# Fitting a nanobody to the strand surface of an MmcB-related protein

A surface that mixes exposed backbone, nonpolar side chains and charged groups poses an awkward chemical problem, because a binder must repay every polar group it strips of water while still fitting closely. The MmcB-related DNA repair protein from Alphaproteobacteria presented such a site, formed by strands, nearby loops and part of a helix. All structures and effects described here came from computation, and none from experiment.

Target sequence: MEQSRNIVTEEVSRGVCRLLVNMGLAVLSEFKLGNGRRMDVMGLDPKGRFTGVEIKSGAADFKADGKWPEYLPYCDAFYFAVRADFPRELLPEGCGIIVADVWDGAILRPAPPSSHAASLNGSRRRAQTIAFARAAAMRLSDP

Starting nanobody: EVQLVESGGGLVQAGGSLRLSCVASGITFRLHHMAWYRQPPGNERDWVATINKRYTGYADSVKGRFTVSRDNAKNTLYLQMNSLEPEDTATYYCWDIIRRIWGQGTLVTVSS

The two are predicted to dock like this:
């Protein structure tokens, strides 16, 4: 059960990253936010806008996670990413939906603009941009 | 250079149907992620439908009434709109999700 969930999450993550890179974003997986939580995939575009993606492996995974709204203050756009067989009606209307597998990702429902415009102010954006750059550099230089 | 041009808008009575077209130049639609949005008068643009290689998605307000499709031979994206309601009145735009390019828009007016 847990190994199957990890495999699904890995495969969906690969498709999400390919989608975001194709859209011109730099991506990091398992990016730590200022509130201590970890975003499954975080994308950064050339204008400094952040796209956060939380992967759900199945209905039980989603139902067990009531804390996903805590990601919203750190994103200009927020998506759940799922496989095609996920019961998508469970996902809240206030977020975007990505469908992905190991080969590809696709935006099924775009993130609503109002949820992210009010959340990421100038000082948090600057701090997060620095954190993103440091995380990327440290991963490249990891002995 | 990629350009998107919508057409097919017009005045229609409630309960009627329209088919919108979005013609793309400079690309082949078979490899692209596309969407329809609409902007009601005095409001922001709202998502309507998404189409990609394997999936389609619809806003709840249009499910069962609108169908997105494409014709690869004509590089054309379609939106079939049935059972139109006055609330569907808006300027309709196609959107290239990957390249982030909007079309010029086509106006749909649904009279009661």
């Amino acid at each position: 059960m847990e190994q199957s969930r990890n495999i699904v999450t890995e495969e969906v993550s690969r498709g999400v990253c390919r989608l975001l890179v194709n859209m011109g974003l730099a991506v990091l997986s398992e990016f730590k936010l200022g509130n201590g939580r970890r975003m499954d995939v975080m994308g950064l575009d050339p204008k400094g806008r952040f796209t956060g993606v939380e992967i759900k492996s199945g209905a039980a995974d989603f139902k067990a996670d009531g804390k996903w709204p805590e990601y919203l203050p750190y994103c200009d756009a927020f998506y759940f990413a799922v496989r095609a067989d996920f019961p998508r009606e469970l996902l809240p209307e206030g977020c975007g939906i990505i469908v992905a597998d190991v080969w590809d990702g696709a935006i099924l429902r775009p993130a609503p603009p109002s949820s992210h415009a009010a959340s990421l102010n100038g000082s948090r954006r600057r701090a997060q941009t620095i954190a993103f750059a440091r995380a990327a550099a440290m991963r490249l230089s990891d002995p | 250079e990629v350009q998107l041009v919508e057409s097919g808008g017009g005045l229609v009575q409630a309960g009627g149907s329209l088919r919108l077209s979005c013609v793309a130049s400079g690309i082949t639609f078979r490899l692209h992620h596309m969407a329809w949005y609409r902007q009601p008068p005095g409001n922001e643009r709202d998502w309507v439908a998404t189409i990609n290689k394997r999936y389609t998605g619809y806003a709840d307000s249009v499910k069962g009434r609108f169908t997105v499709s494409r014709d690869n031979a004509k590089n054309t994206l379609y939106l079939q709109m049935n059972s139109l309601e006055p609330e569907d009145t808006a300027t309709y735009y196609c959107w290239d999700i990957i390249r982030r390019i909007w079309g010029q828009g086509t106006l749909v007016t649904v009279s009661s």

Numbering is sequential along each chain and follows no antibody scheme. In the starting model, the binder's CDR1 and CDR2 lay against the target's strands, framework residues Tyr37 and Trp47 met target Pro110, and CDR3 reached the helix. Every substitution was made in the binder, on the best design so far.

## Thr56→Leu

Thr56→Leu was predicted to reduce binding. This CDR2 threonine had only grazed target Leu108, yet with leucine the complex could not be modelled reliably. So slight a contact did not explain the loss, and threonine was retained.

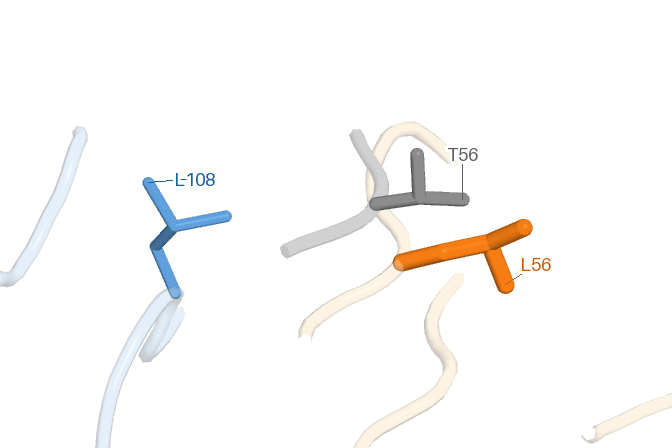
Thr56→Leu beside target Leu108, with the old side chain in gray, the new one in orange and target residues in blue. These views use one predicted model apiece and draw its polar contacts as dashes; some don't hold up in repeat predictions, and the text doesn't count them.

## His33→Gln

The His33→Gln variant was classed as enhancing predicted affinity. In CDR1, histidine had rested against target Ala106. Glutamine kept that contact and added hydrogen bonds to the backbone of target Gly105 and Ile107. Its flexible amide can both donate and accept, which probably suited the exposed strand better than a rigid ring. This became the best design so far.

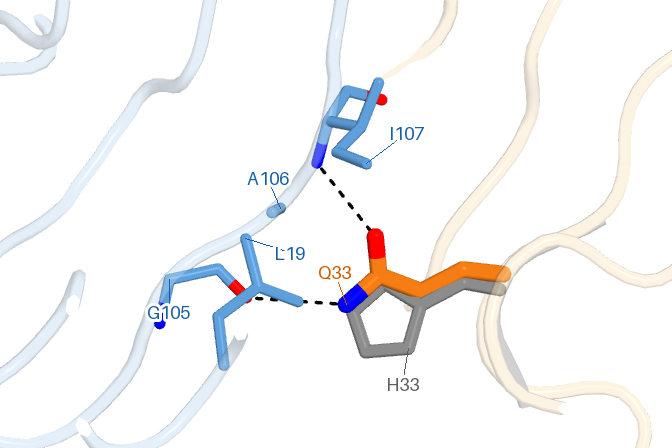
His33→Gln with target Leu19, Gly105, Ala106 and Ile107.

## Tyr55→Ala and Gly57→Asp

With Tyr55→Ala and Gly57→Asp, both in CDR2, predicted binding moved sharply downward. The tyrosine had covered target Ala84 and Val99, while the glycine skimmed target Leu108. The variant had no dependable placement. Losing the ring and putting a charge beside a nonpolar residue were both plausible causes, and the pair was discarded.

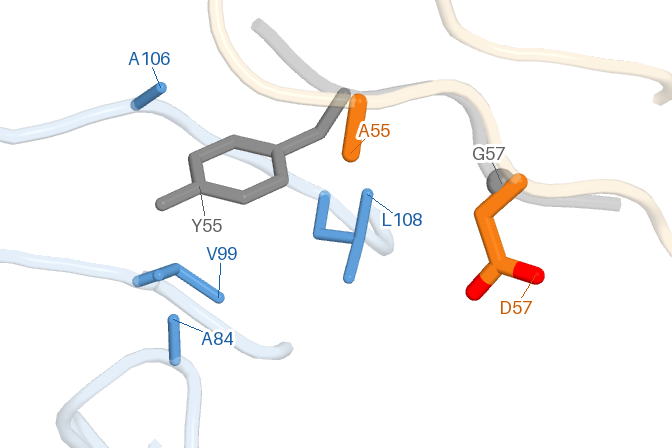
Tyr55→Ala and Gly57→Asp with target Ala84, Val99, Ala106 and Leu108.

## Tyr55→Leu and Arg100→Leu

Tyr55→Leu with Arg100→Leu was predicted to reduce binding greatly. The pair removed the ring from target Ala84 and Val99, along with a CDR3 salt bridge to target Asp45 and a potentially repulsive approach to target Arg49. No credible complex emerged. Leucine may have been a poor replacement for a flat ring, although the two effects could not be separated. Neither substitution was kept.

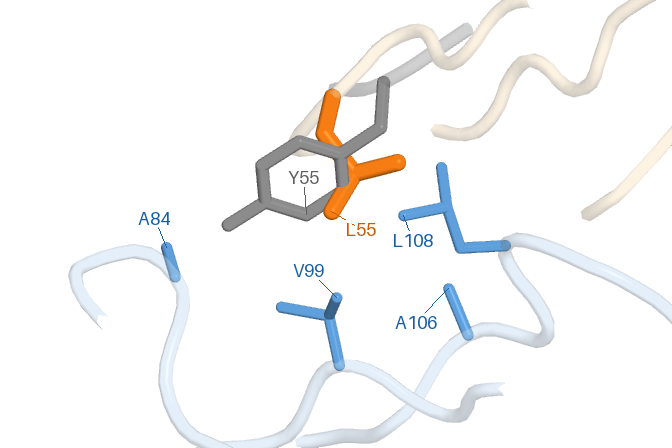
Tyr55→Leu with target Ala84, Val99, Ala106 and Leu108.

## Thr50→Gln and Asn52→Asp

The variant carrying Thr50→Gln and Asn52→Asp was rated as strongly lowering predicted affinity. In CDR2, Thr50 had touched target Leu108 and hydrogen-bonded to its backbone, and Asn52 had lain against target Ala106. The new binding geometry was uncertain. Glutamine may have been too long, or aspartate costly to bury against the strand. Both were rejected.

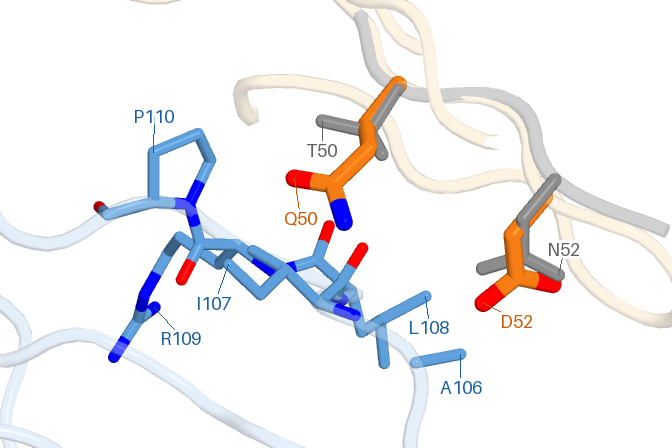
Thr50→Gln and Asn52→Asp, superposed on the earlier design's pose, with target residues Ala106 to Pro110.

## Phe29→Tyr and Gly57→Asn

For Phe29→Tyr with Gly57→Asn, the direction of predicted binding was upward. Position 29 in CDR1 made no lasting target contact in either form. Where glycine had scarcely reached target Leu108, asparagine lay against it and hydrogen-bonded to its backbone. Elsewhere, binder Arg54 gained a salt bridge to target Asp104, Tyr55 reached target Ala106, and Arg100 bonded to the backbone of target Met23. The new amide was the likelier cause, though it was not tested alone. Both substitutions were carried forward.

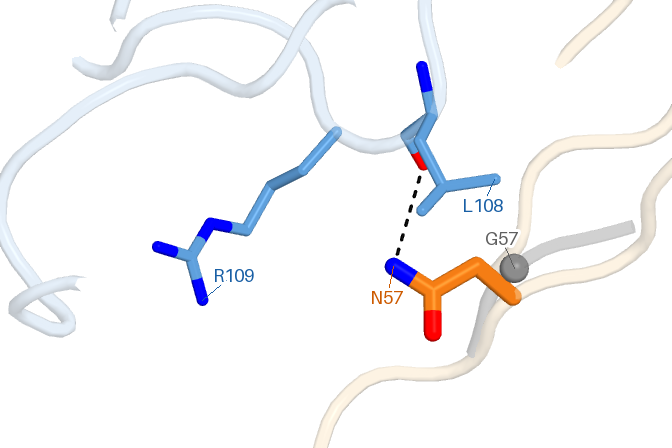
Gly57→Asn with target Leu108 and Arg109.

## Asn52→Ile and Arg54→Gly

Asn52→Ile with Arg54→Gly was expected to weaken binding severely. Asn52 had been in only light contact with target Ala106 and Ile107, whereas Arg54 in CDR2 had formed salt bridges with target Asp101 and Asp104. The variant could not be positioned with confidence. Leaving those carboxylates unpartnered was a likely cost, although the branched isoleucine may also have interfered. The pair was dropped.

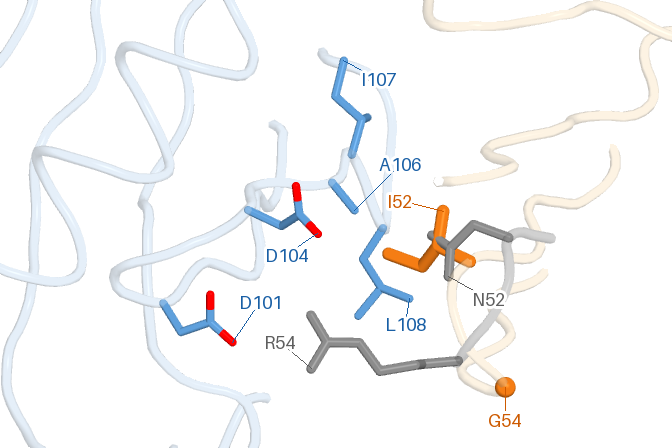
Asn52→Ile and Arg54→Gly with target Asp101, Asp104, Ala106, Ile107 and Leu108.

## Arg54→Lys and Arg100→Asn

The Arg54→Lys, Arg100→Asn variant was classed as raising predicted affinity. Lysine preserved the salt bridges to target Asp101 and Asp104. Asn100 made no persistent contact, giving up arginine's bonds to target Asp45 and the Met23 backbone but also its proximity to target Arg49. Relief of that repulsion may have helped, though neither substitution was isolated. This became the best design so far.

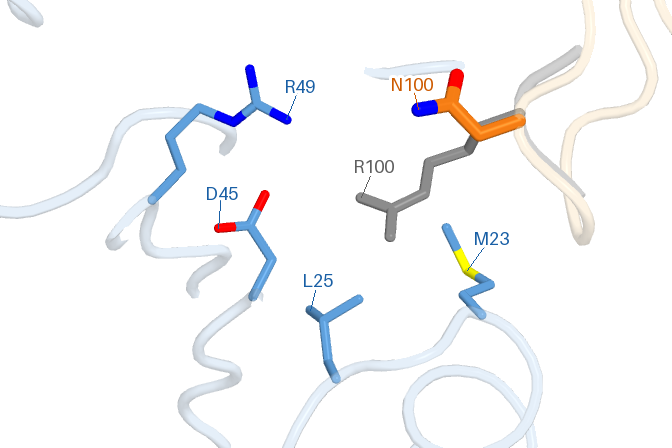
Arg100→Asn with target Met23, Leu25, Asp45 and Arg49.

## Tyr55→Ala and Ile98→Phe

Tyr55→Ala with Ile98→Phe sent predicted binding steeply downward. By this stage the tyrosine spanned target Val99, Ala106 and Leu108, while Ile98 in CDR3 fitted against Asn22 and Met23 of the target helix. No reliable arrangement was found. Alanine presumably left the nonpolar patch uncovered, and phenylalanine may have crowded the helix. Neither was retained.

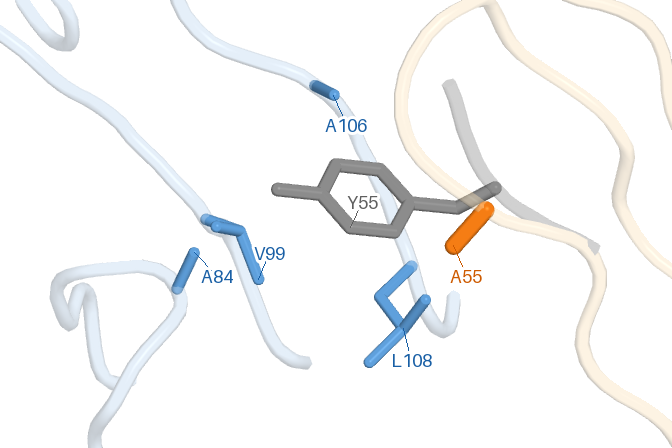
Tyr55→Ala, overlaid on the earlier design's pose, with target Ala84, Val99, Ala106 and Leu108.

## Tyr55→Ile and Ile98→Val

Tyr55→Ile with Ile98→Val was predicted to reduce binding markedly. Valine still met target Asn22 and Met23, but Ile55 touched only target Leu108, losing Val99 and Ala106. This suggested that the tyrosine's breadth mattered beyond its hydrophobicity, although the smaller valine could have contributed. The pair was set aside.

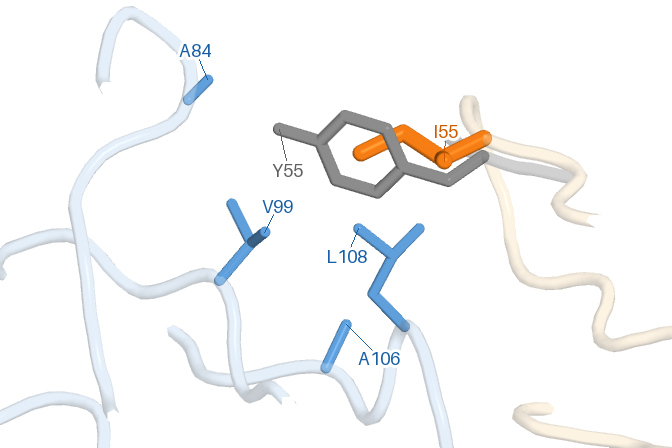
Tyr55→Ile with target Ala84, Val99, Ala106 and Leu108.

## Asn52→Arg and Ile98→Tyr

The variant with Asn52→Arg and Ile98→Tyr was rated as greatly lowering predicted affinity. In the best design so far, Asn52 hydrogen-bonded to the backbone of target Ile107, and Ile98 lay on target Asn22 and Met23. With larger residues at both positions, the binder's placement was unresolved. Crowding at either site could have been responsible, and both substitutions were discarded.

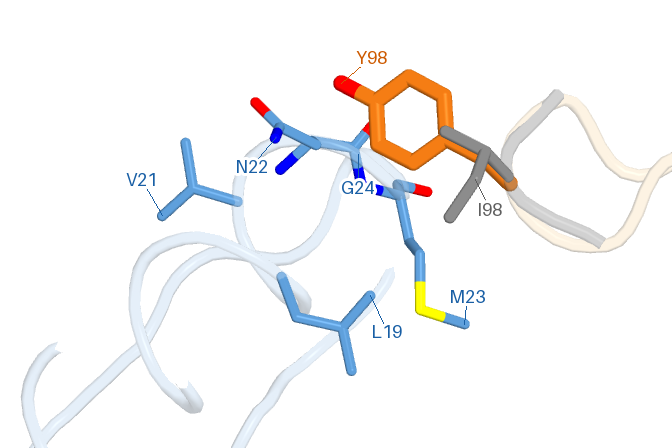
Ile98→Tyr, superposed on the earlier design's pose, with target Leu19, Val21, Asn22, Met23 and Gly24.

## Asn57→Trp

For Asn57→Trp, predicted binding fell a long way. Asparagine had engaged target Leu108 through both packing and a backbone hydrogen bond, while tryptophan yielded no trustworthy complex. The bulky indole probably could not reproduce the close approach of a small amide, so asparagine stayed.

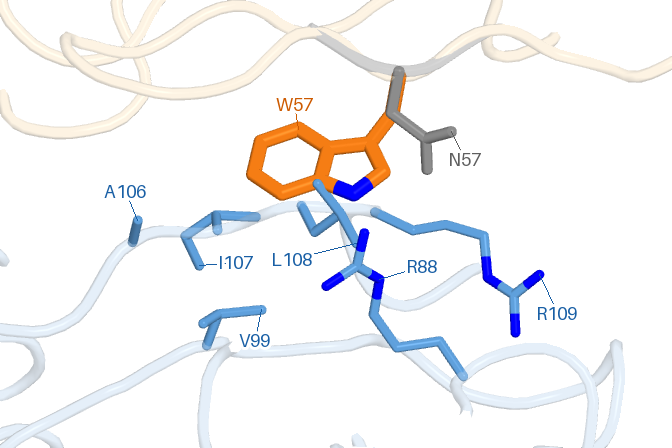
Asn57→Trp, overlaid on the earlier design's pose, with target Arg88, Val99 and Ala106 to Arg109.

## Ile98→Gln

Ile98→Gln was predicted to impair binding greatly. Glutamine kept the contact with target Met23 but lost that with Asn22. Together with the earlier variants at this position, the result suggested a preference for a compact nonpolar side chain of isoleucine's shape. Isoleucine was kept.

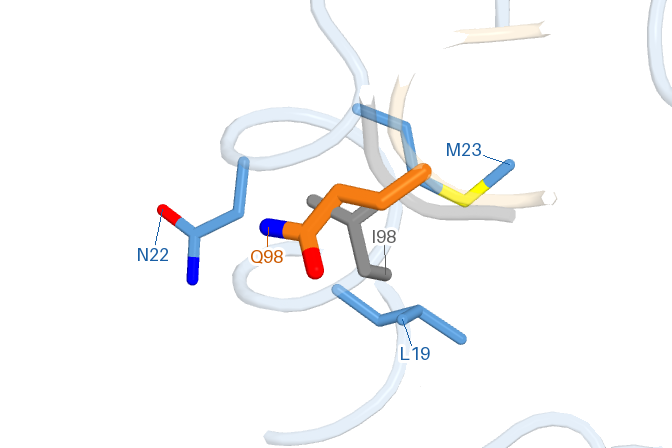
Ile98→Gln with target Leu19, Asn22 and Met23.

## Asn57→Lys and Ile97→Ala

The Asn57→Lys, Ile97→Ala variant was classed as sharply lowering predicted affinity. It replaced both the amide bonded to target Leu108 and a CDR3 side chain resting on target Ile107, and no convincing pose remained. A long, charged lysine may have fitted poorly near target Arg109, and alanine offered less nonpolar surface. Their shares were unknown, and neither was adopted.

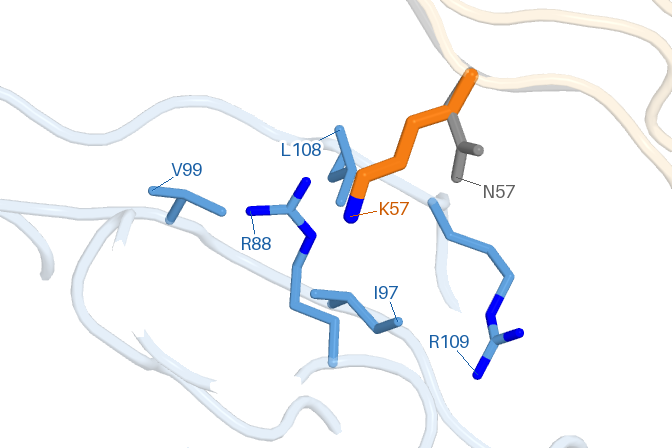
Asn57→Lys, superposed on the earlier design's pose, with the target's Arg88, Ile97, Val99, Leu108 and Arg109.

## Thr28→Asn and His32→Gly

With Thr28→Asn and His32→Gly, predicted binding moved upward. Neither CDR1 position held a stable target contact before or after, so the contacts offered no explanation, though an effect on loop shape was conceivable. Both substitutions were kept.

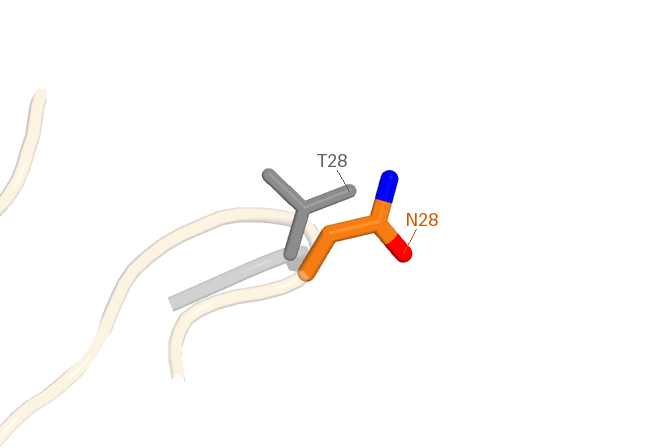
Thr28→Asn, with no target residue near enough to be drawn.

## What the target asked of a binder

The last variant was the best overall, with a confidently modelled interface and far better predicted binding than the start. It carried Thr28→Asn, Phe29→Tyr, His32→Gly, His33→Gln, Arg54→Lys, Gly57→Asn and Arg100→Asn.

Final nanobody: EVQLVESGGGLVQAGGSLRLSCVASGINYRLGQMAWYRQPPGNERDWVATINKKYTNYADSVKGRFTVSRDNAKNTLYLQMNSLEPEDTATYYCWDIIRNIWGQGTLVTVSS

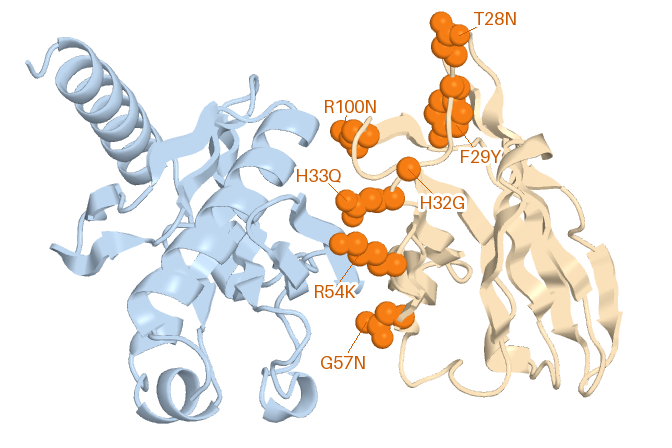
The final complex, with the target in pale blue, the binder in pale orange and side chains that differ from the start as orange spheres.

The predictions favored neutral amides that could reach the target's strand backbone: binder Gln33 for Gly105 and Ile107, and binder Asn57 for Leu108. They also favored a positive side chain at binder position 54, facing target Asp101 and Asp104.

Nonpolar contacts made up most of the remainder. Binder Tyr55 covered target Val99, Ala106 and Leu108, and every variant lacking its ring fared far worse, although each carried a second substitution. Binder Ile98 fitted target Asn22 and Met23, binder Ile97 met target Ile107, and binder Thr50 met target Leu108. The binder's Tyr37, Trp47 and Trp95 gathered around target Pro110. The like-charge approach of binder Asp60 to target Glu93 remained untested.

The predictions disfavored leucine at binder position 56, tryptophan at 57 and glutamine at 98. Less certainly, because the evidence came from paired substitutions, they argued against charge at 57, rings at 98, shrinking Ile97, removing the charge at 54, and replacing the small polar residues at 50 and 52.